Scientist: A methionine sits on a helix at the binding site of our target, a YdhG-like domain-containing protein from an unclassified Pedobacter. The binder is a nanobody, numbered sequentially along its chain.

Target: MKPVEAYISQFNEPARSMLNEIRSIFFELFPDIEERISYNMPSYRNEKYTLYFAGYKNHIGFYPIGRGIELEDELSDYRAKNAKDTLHFPYNNPLPTELIKKIIMLHLTS

Starting nanobody: DVQLQASGGGSVQAGGSLRLSCVASQNISNISLLGWYRQVPGSQRERVALIYKSSAFYAGSVEGRFTISRDNAKNSIYLQMNNLKPEDSAVYYCRALRRKSYWGQGTQVTVSS

This is the structural model for those sequences.
């Protein structure tokens, strides 16, 4: 079992399915992306940039997504109030899958 | 390996239009991510437009003015640039992302006020 698969397997639904959905987007966009556990969470990197996500009690955390990105109007509802450059995706709402694809694509192809 | 050859740059007055072309050495139909980037001397190369399958994404500064497209039959990627501004002056590079990034050699765009 790959380390990220083991990490995700410890979560209950709906978190497990939502975490797996985000993971699948990384490989859909970038089949050869480097995946590892870093800082005790899934990480995805290329030569310049790294993105992380993690499961928490009531949401998925996704970072770092700095301010001033082209998508800011779409991102504002997901910005964490108490954490720099962090997006929250609550488990009680559908994942914004098309937005997450845009975020990953734009960040890792900067 | 994919080789890309960019063309269509030139000089134009502000408000003008240009169409950039990028021809690939191989079939691009199985390449999901294609794009156009630009670089001004002394600055980092910046993303202008991407096309993922049939969906296009644009930098805020060019949205509504630029259109990226692909023609898989001609192994080509295009950037239609309308209502050009002096700040659009740069060397424009096409990019194909397969297992790694492949870049065109660049084509100069110069927009005079």
């Amino acid at each position: 079992m790959k380390p990220v698969e083991a990490y995700i397997s410890q979560f209950n639904e709906p978190a497990r399915s939502m975490l797996n959905e985000i993971r699948s987007i990384f490989f859909e966009l970038f089949p050869d992306i480097e995946e590892r556990i870093s800082y005790n969470m899934p990480s995805y990197r290329n030569e310049k940039y790294t993105l992380y996500f993690a499961g928490y009690k009531n949401h998925i955390g996704f970072y770092p997504i700095g301010r001033g990105i082209e998508l800011e109007d779409e991102l504002s509802d997901y910005r964490a109030k108490n954490a720099k450059d962090t997006l929250h995706f609550p488990y009680n709402n559908p994942l914004p899958t098309e937005l997450i694809k845009k975020i990953i694509m734009l960040h890792l192809t900067s | 390996d994919v080789q890309l050859q960019a063309s269509g740059g030139g000089s134009v007055q502000a408000g003008g239009s240009l169409r950039l072309s990028c021809v690939a050495s191989q079939n691009i139909s199985n390449i999901s991510l294609l794009g156009w980037y630009r670089q001004v001397p002394g600055s980092q190369r910046e993303r202008v437009a991407l096309i993922y399958k049939s969906s296009a994404f644009y930098a805020g500064s060019v949205e509504g003015r630029f259109t990226i497209s692909r023609d898989n039959a001609k192994n080509s990627i295009y950037l239609q640039m309308n209502n050009l501004k002096p700040e659009d002056s740069a060397v424009y590079y096409c990019r194909a992302l397969r297992r790694k990034s492949y870049w065109g050699q660049g084509t100069q765009v110069t927009v005079s006020s």

Colleague: That is the target's Met105, with Leu29, Phe30, Leu106 and Thr109 nearby and acidic Glu28, Asp32 and Glu70 around the site. All structures and outcomes here are computed, so real binding may differ.

Scientist: The starting design is our reference, and swaps are always in the binder. Is Tyr58Phe, in CDR2, predicted to bind more or less avidly?

Colleague: About equally. Either ring only grazes the target's Glu70, so the hydroxyl seems dispensable. The binder's Gly60 gains a backbone hydrogen bond to Glu70, but the reference stays.

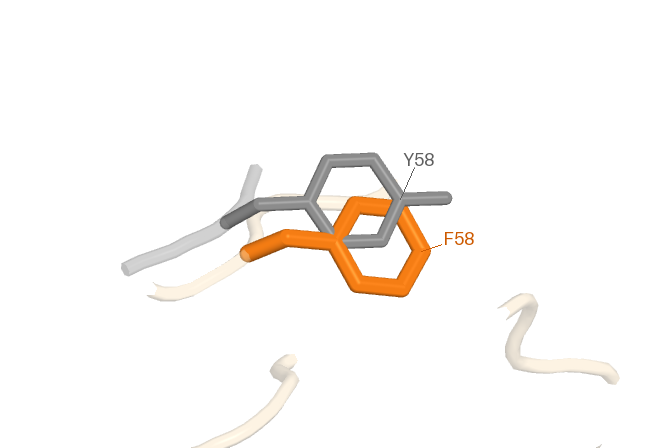
Tyr58Phe, with the old side chain gray and the new one orange; target residues, blue in these close-ups, are too distant to appear here. The close-ups each come from a single predicted structure, whose polar contacts are dashed; only those that persist from model to model count as bonds in the text.

Scientist: Would Tyr58His be worth keeping?

Colleague: Not especially; predicted binding barely changes. Histidine loses even the faint touch on Glu70, suggesting that it contributes little.

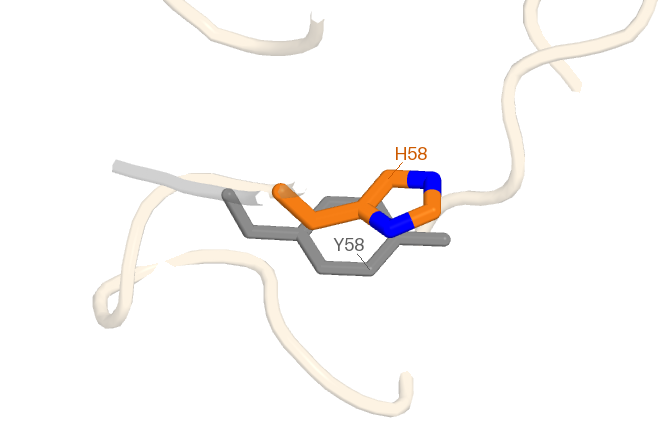
Tyr58His, with no target residue near enough to be drawn.

Scientist: What consequence does Phe57Asn + Tyr58Ile have?

Colleague: Predicted binding becomes much weaker, and the model cannot place the variant reliably. In the reference, Phe57 in CDR2 rests against the target's Lys102 and Met105. Small, polar asparagine would cover them poorly, though Tyr58Ile may share the blame.

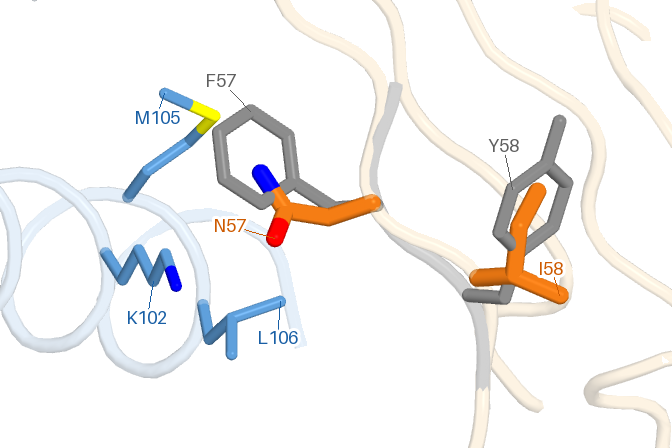
Phe57Asn + Tyr58Ile laid onto the reference pose, beside target Lys102, Met105 and Leu106.

Scientist: Is Phe57Leu bad news?

Colleague: Yes, modelled binding suffers, and the pose becomes uncertain. Leucine is still hydrophobic, so I infer that the surface around Lys102 and Met105 prefers a broad, flat ring.

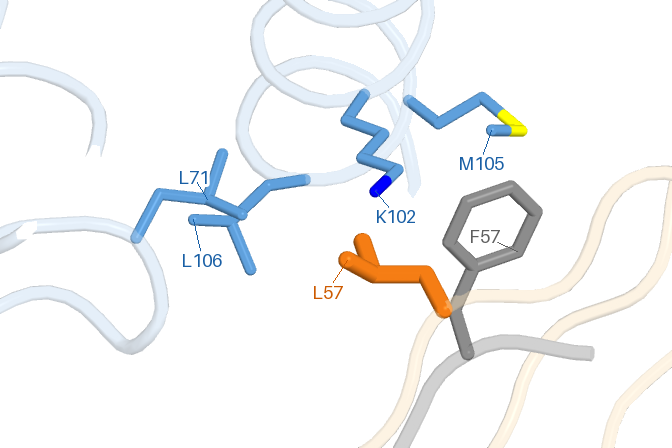
Phe57Leu, with target Leu71, Lys102, Met105 and Leu106.

Scientist: Describe the change in predicted affinity from Tyr52Phe.

Colleague: It holds steady. Tyr52, in CDR2, hydrogen-bonds to the target's Glu28 and lies against Leu29 and Met105. Phenylalanine gives up that bond and Met105 but rests on Glu28 and Leu29, while the binder's Phe57 picks up Leu106. The hydroxyl appears optional.

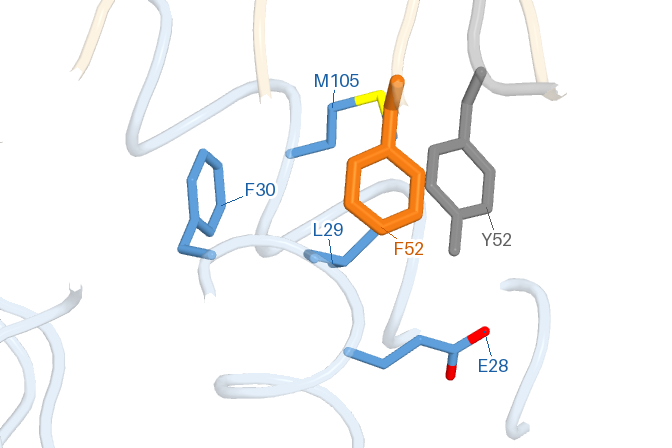
Tyr52Phe, with target Glu28, Leu29, Phe30 and Met105.

Scientist: Is binding enhanced by Phe57Gln + Ala59Val?

Colleague: No, it is predicted to be greatly diminished, with no dependable pose. Glutamine removes the ring from Lys102 and Met105, a likely cost. Ala59 only brushes the target's Glu70, and valine's effect there can't be separated out.

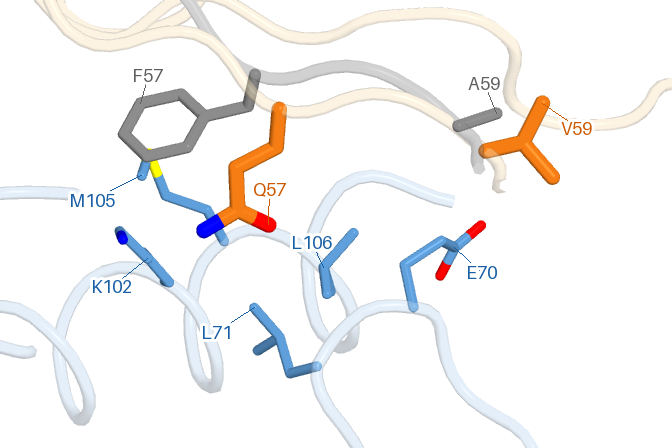
Phe57Gln + Ala59Val, with target Glu70, Leu71, Lys102, Met105 and Leu106.

Scientist: Does Leu33Tyr + Leu50Val bind more or less avidly?

Colleague: About equally in the model, so the reference stands. In CDR1, Leu33 covers the target's Phe30 and Met105; tyrosine covers Met105 and Thr109, hydrogen-bonding to the latter. In CDR2, Leu50 touches Met105 and Thr109, whereas shorter valine reaches only Met105. The larger residue may compensate for the smaller.

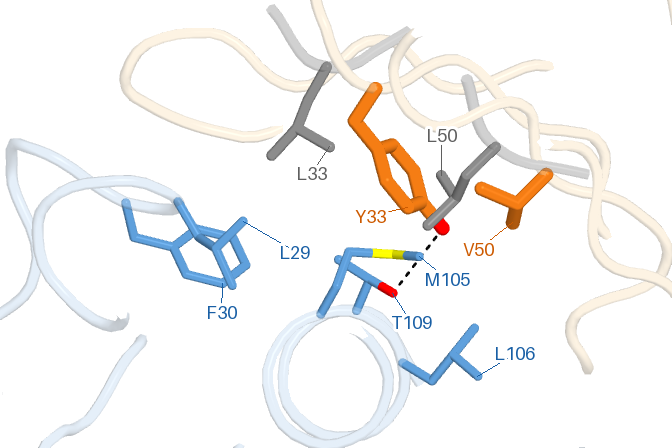
Leu33Tyr + Leu50Val, with target Leu29, Phe30, Met105, Leu106 and Thr109.

Scientist: Would Tyr52Asn + Leu97Ser be worth adopting?

Colleague: No, predicted binding declines sharply, and no clear pose emerges. Tyr52 covers the target's Leu29 and Met105, and Leu97 in CDR3 covers Phe30. Both become small and polar, probably leaving that greasy patch exposed, though I can't divide the loss between them.

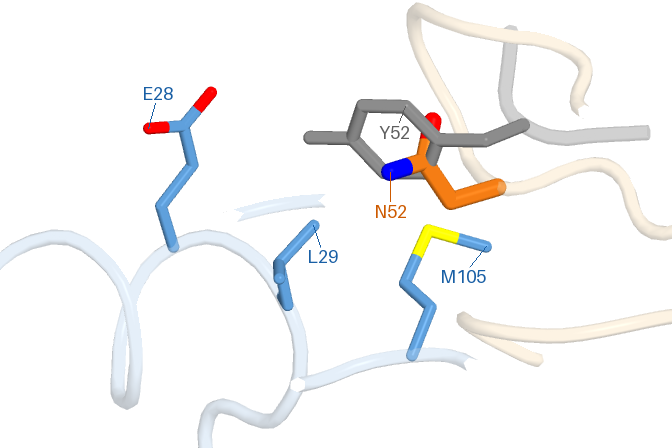
Tyr52Asn, one swap of the pair, with target Glu28, Leu29 and Met105.

Scientist: What does Arg99Glu do to binding?

Colleague: It becomes far weaker in the prediction, without a trustworthy pose. Arg99, in CDR3, forms a salt bridge with the target's Asp32. Glutamate would put like charges together, plausibly turning attraction into repulsion.

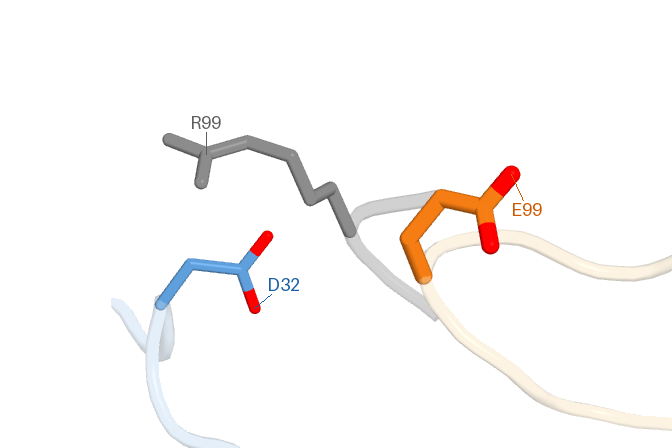
Arg99Glu, with target Asp32.

Scientist: Is Leu50Gln bad news?

Colleague: Yes, expected binding suffers badly, and the placement is unreliable. Leu50 sits on Met105 and Thr109, where an amide would probably be buried without enough hydrogen-bond partners. Valine, tolerated alongside Tyr33, at least keeps the position nonpolar.

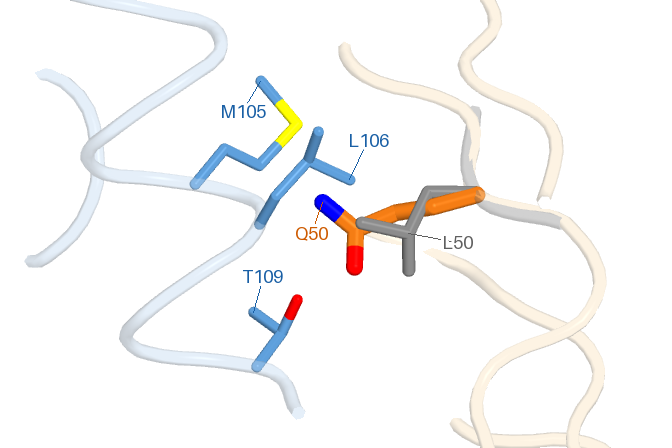
Leu50Gln laid onto the reference pose, beside target Met105, Leu106 and Thr109.

Scientist: How does predicted affinity change with Phe57Glu + Leu97Lys?

Colleague: It falls steeply, leaving the pose unresolved. Charges replace the hydrophobic groups on the target's Met105 and Phe30. Glutamate might in principle pair with the target's Lys102, but burying charge is costly, and either swap could be responsible.

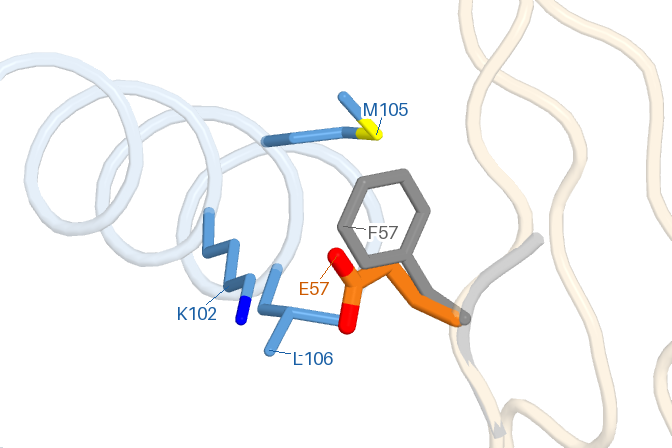
Phe57Glu from this pair, laid onto the reference pose beside target Lys102, Met105 and Leu106.

Scientist: Does Phe57Tyr enhance binding?

Colleague: Yes, it is predicted to, and this variant becomes the reference. Tyrosine keeps the ring on Met105 but no longer rests on Lys102. Its hydroxyl has no evident partner, so the contacts don't explain the gain.

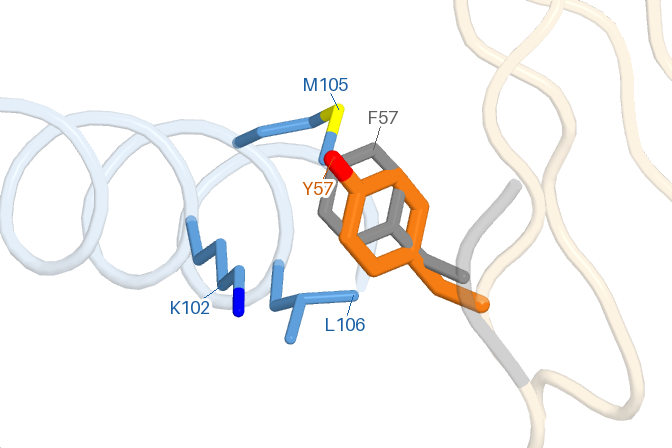
Phe57Tyr, with target Lys102, Met105 and Leu106.

Scientist: Against that reference, does Tyr57His + Tyr58Trp bind more or less avidly?

Colleague: Less avidly, by prediction, and its position is doubtful. Histidine offers Met105 a smaller, more polar ring, while tryptophan adds bulk where Tyr58 just skims Glu70. Either could hurt.

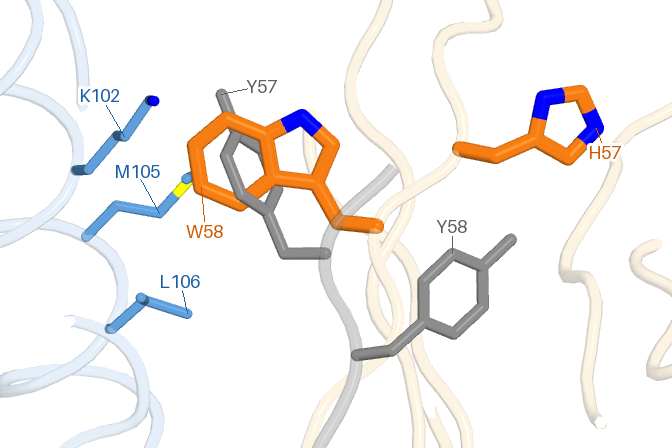
Tyr57His + Tyr58Trp laid onto the reference pose, beside target Lys102, Met105 and Leu106.

Scientist: Would Arg95Lys + Arg99Lys be worth keeping?

Colleague: No, computed binding drops heavily, with no convincing pose. In CDR3, Arg95 hydrogen-bonds to the backbone of the target's Thr109, and Arg99 lies against Asp32. Lysine preserves the charge, so arginine's reach or its flat, hydrogen-bonding tip probably matters at one or both positions.

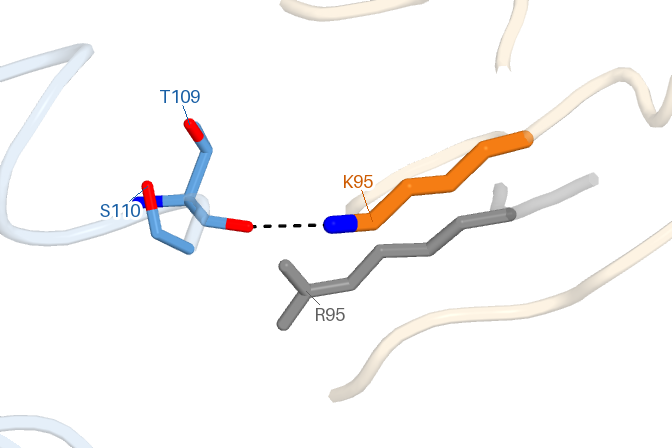
Arg95Lys, one swap of the pair, with target Thr109 and Ser110.

Scientist: What consequence does Ser32Pro + Leu97Phe have?

Colleague: Predicted binding becomes much stronger, making this the new reference. In CDR1, Ser32 has no stable contact, whereas proline nestles against the target's Pro31. Leu97 only grazes Phe30 and Thr109 in the outgoing reference; phenylalanine packs against both. The binder's Tyr57 also gains a hydrogen bond to Glu70, although its Arg47 loses one to Thr109's backbone and Tyr52 shifts from Met105 to Glu28. Fuller nonpolar coverage may explain the gain, but neither swap earns the credit alone.

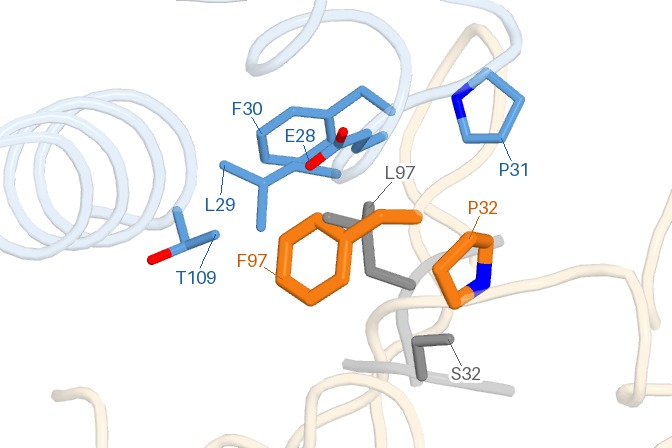
Ser32Pro + Leu97Phe, with target Glu28, Leu29, Phe30, Pro31 and Thr109.

Scientist: Is Leu33Ile + Arg98Tyr bad news?

Colleague: Yes, predicted binding suffers. Isoleucine keeps the target's Phe30 and Met105 and adds Leu29. But Arg98 in CDR3 provides the reference's salt bridge to Asp32, and tyrosine finds no lasting contact. The binder's Tyr57 also loses Glu70 and Leu106. A new salt bridge from its Lys53 to Glu28 apparently doesn't make up for these losses.

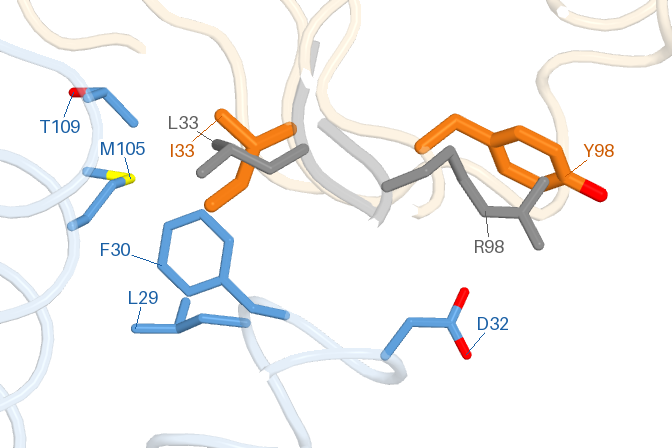
Leu33Ile + Arg98Tyr, with target Leu29, Phe30, Asp32, Met105 and Thr109.

Scientist: Describe the change in predicted affinity from Phe97Leu + Arg98Asn.

Colleague: It falls a long way. Leucine keeps the target's Thr109 but lets go of Phe30, and asparagine trades the Asp32 salt bridge for faint contact with that loop. The binder's Tyr57 and Ser101 also lose hydrogen bonds to Glu70 and Glu47, respectively. Both swaps plausibly contribute.

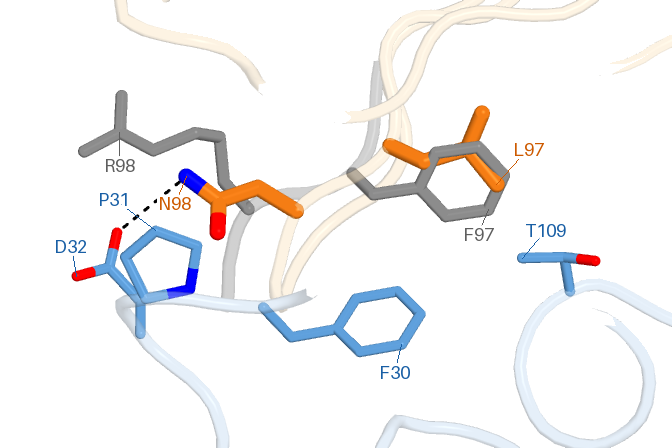
Phe97Leu + Arg98Asn, with target Phe30, Pro31, Asp32 and Thr109.

Scientist: Which design comes out best?

Colleague: The one carrying Ser32Pro + Phe57Tyr + Leu97Phe. It is predicted to bind far better than the start, and the model is confident of its interface.

Final nanobody: DVQLQASGGGSVQAGGSLRLSCVASQNISNIPLLGWYRQVPGSQRERVALIYKSSAYYAGSVEGRFTISRDNAKNSIYLQMNNLKPEDSAVYYCRAFRRKSYWGQGTQVTVSS

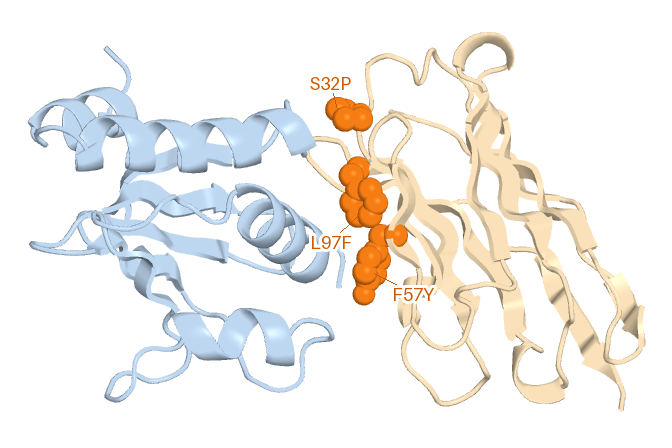
The final complex, with the target pale blue, the binder pale orange and the side chains that differ from the start as orange spheres.

Scientist: So what does this target want from a binder?

Colleague: The predictions favor nonpolar cover over its Leu29, Phe30, Pro31, Met105, Leu106 and Thr109. On the binder, that means tyrosine at 57, an aromatic ring at 52, hydrophobic residues at 33 and 50, and Pro32 together with Phe97. Position 58 accepts phenylalanine or histidine.

Around that patch, they favor arginines: Arg95 for the target's Thr109 backbone, and Arg98 or Arg99 for Asp32. Framework Tyr37 and Arg47, never swapped, also hydrogen-bond to Thr109, and Arg47 pairs with Glu70. They argue against losing the ring at 57, putting small polar or charged groups on the hydrophobic patch, exchanging Arg95 and Arg99 together for lysine, and facing Asp32 with an acid.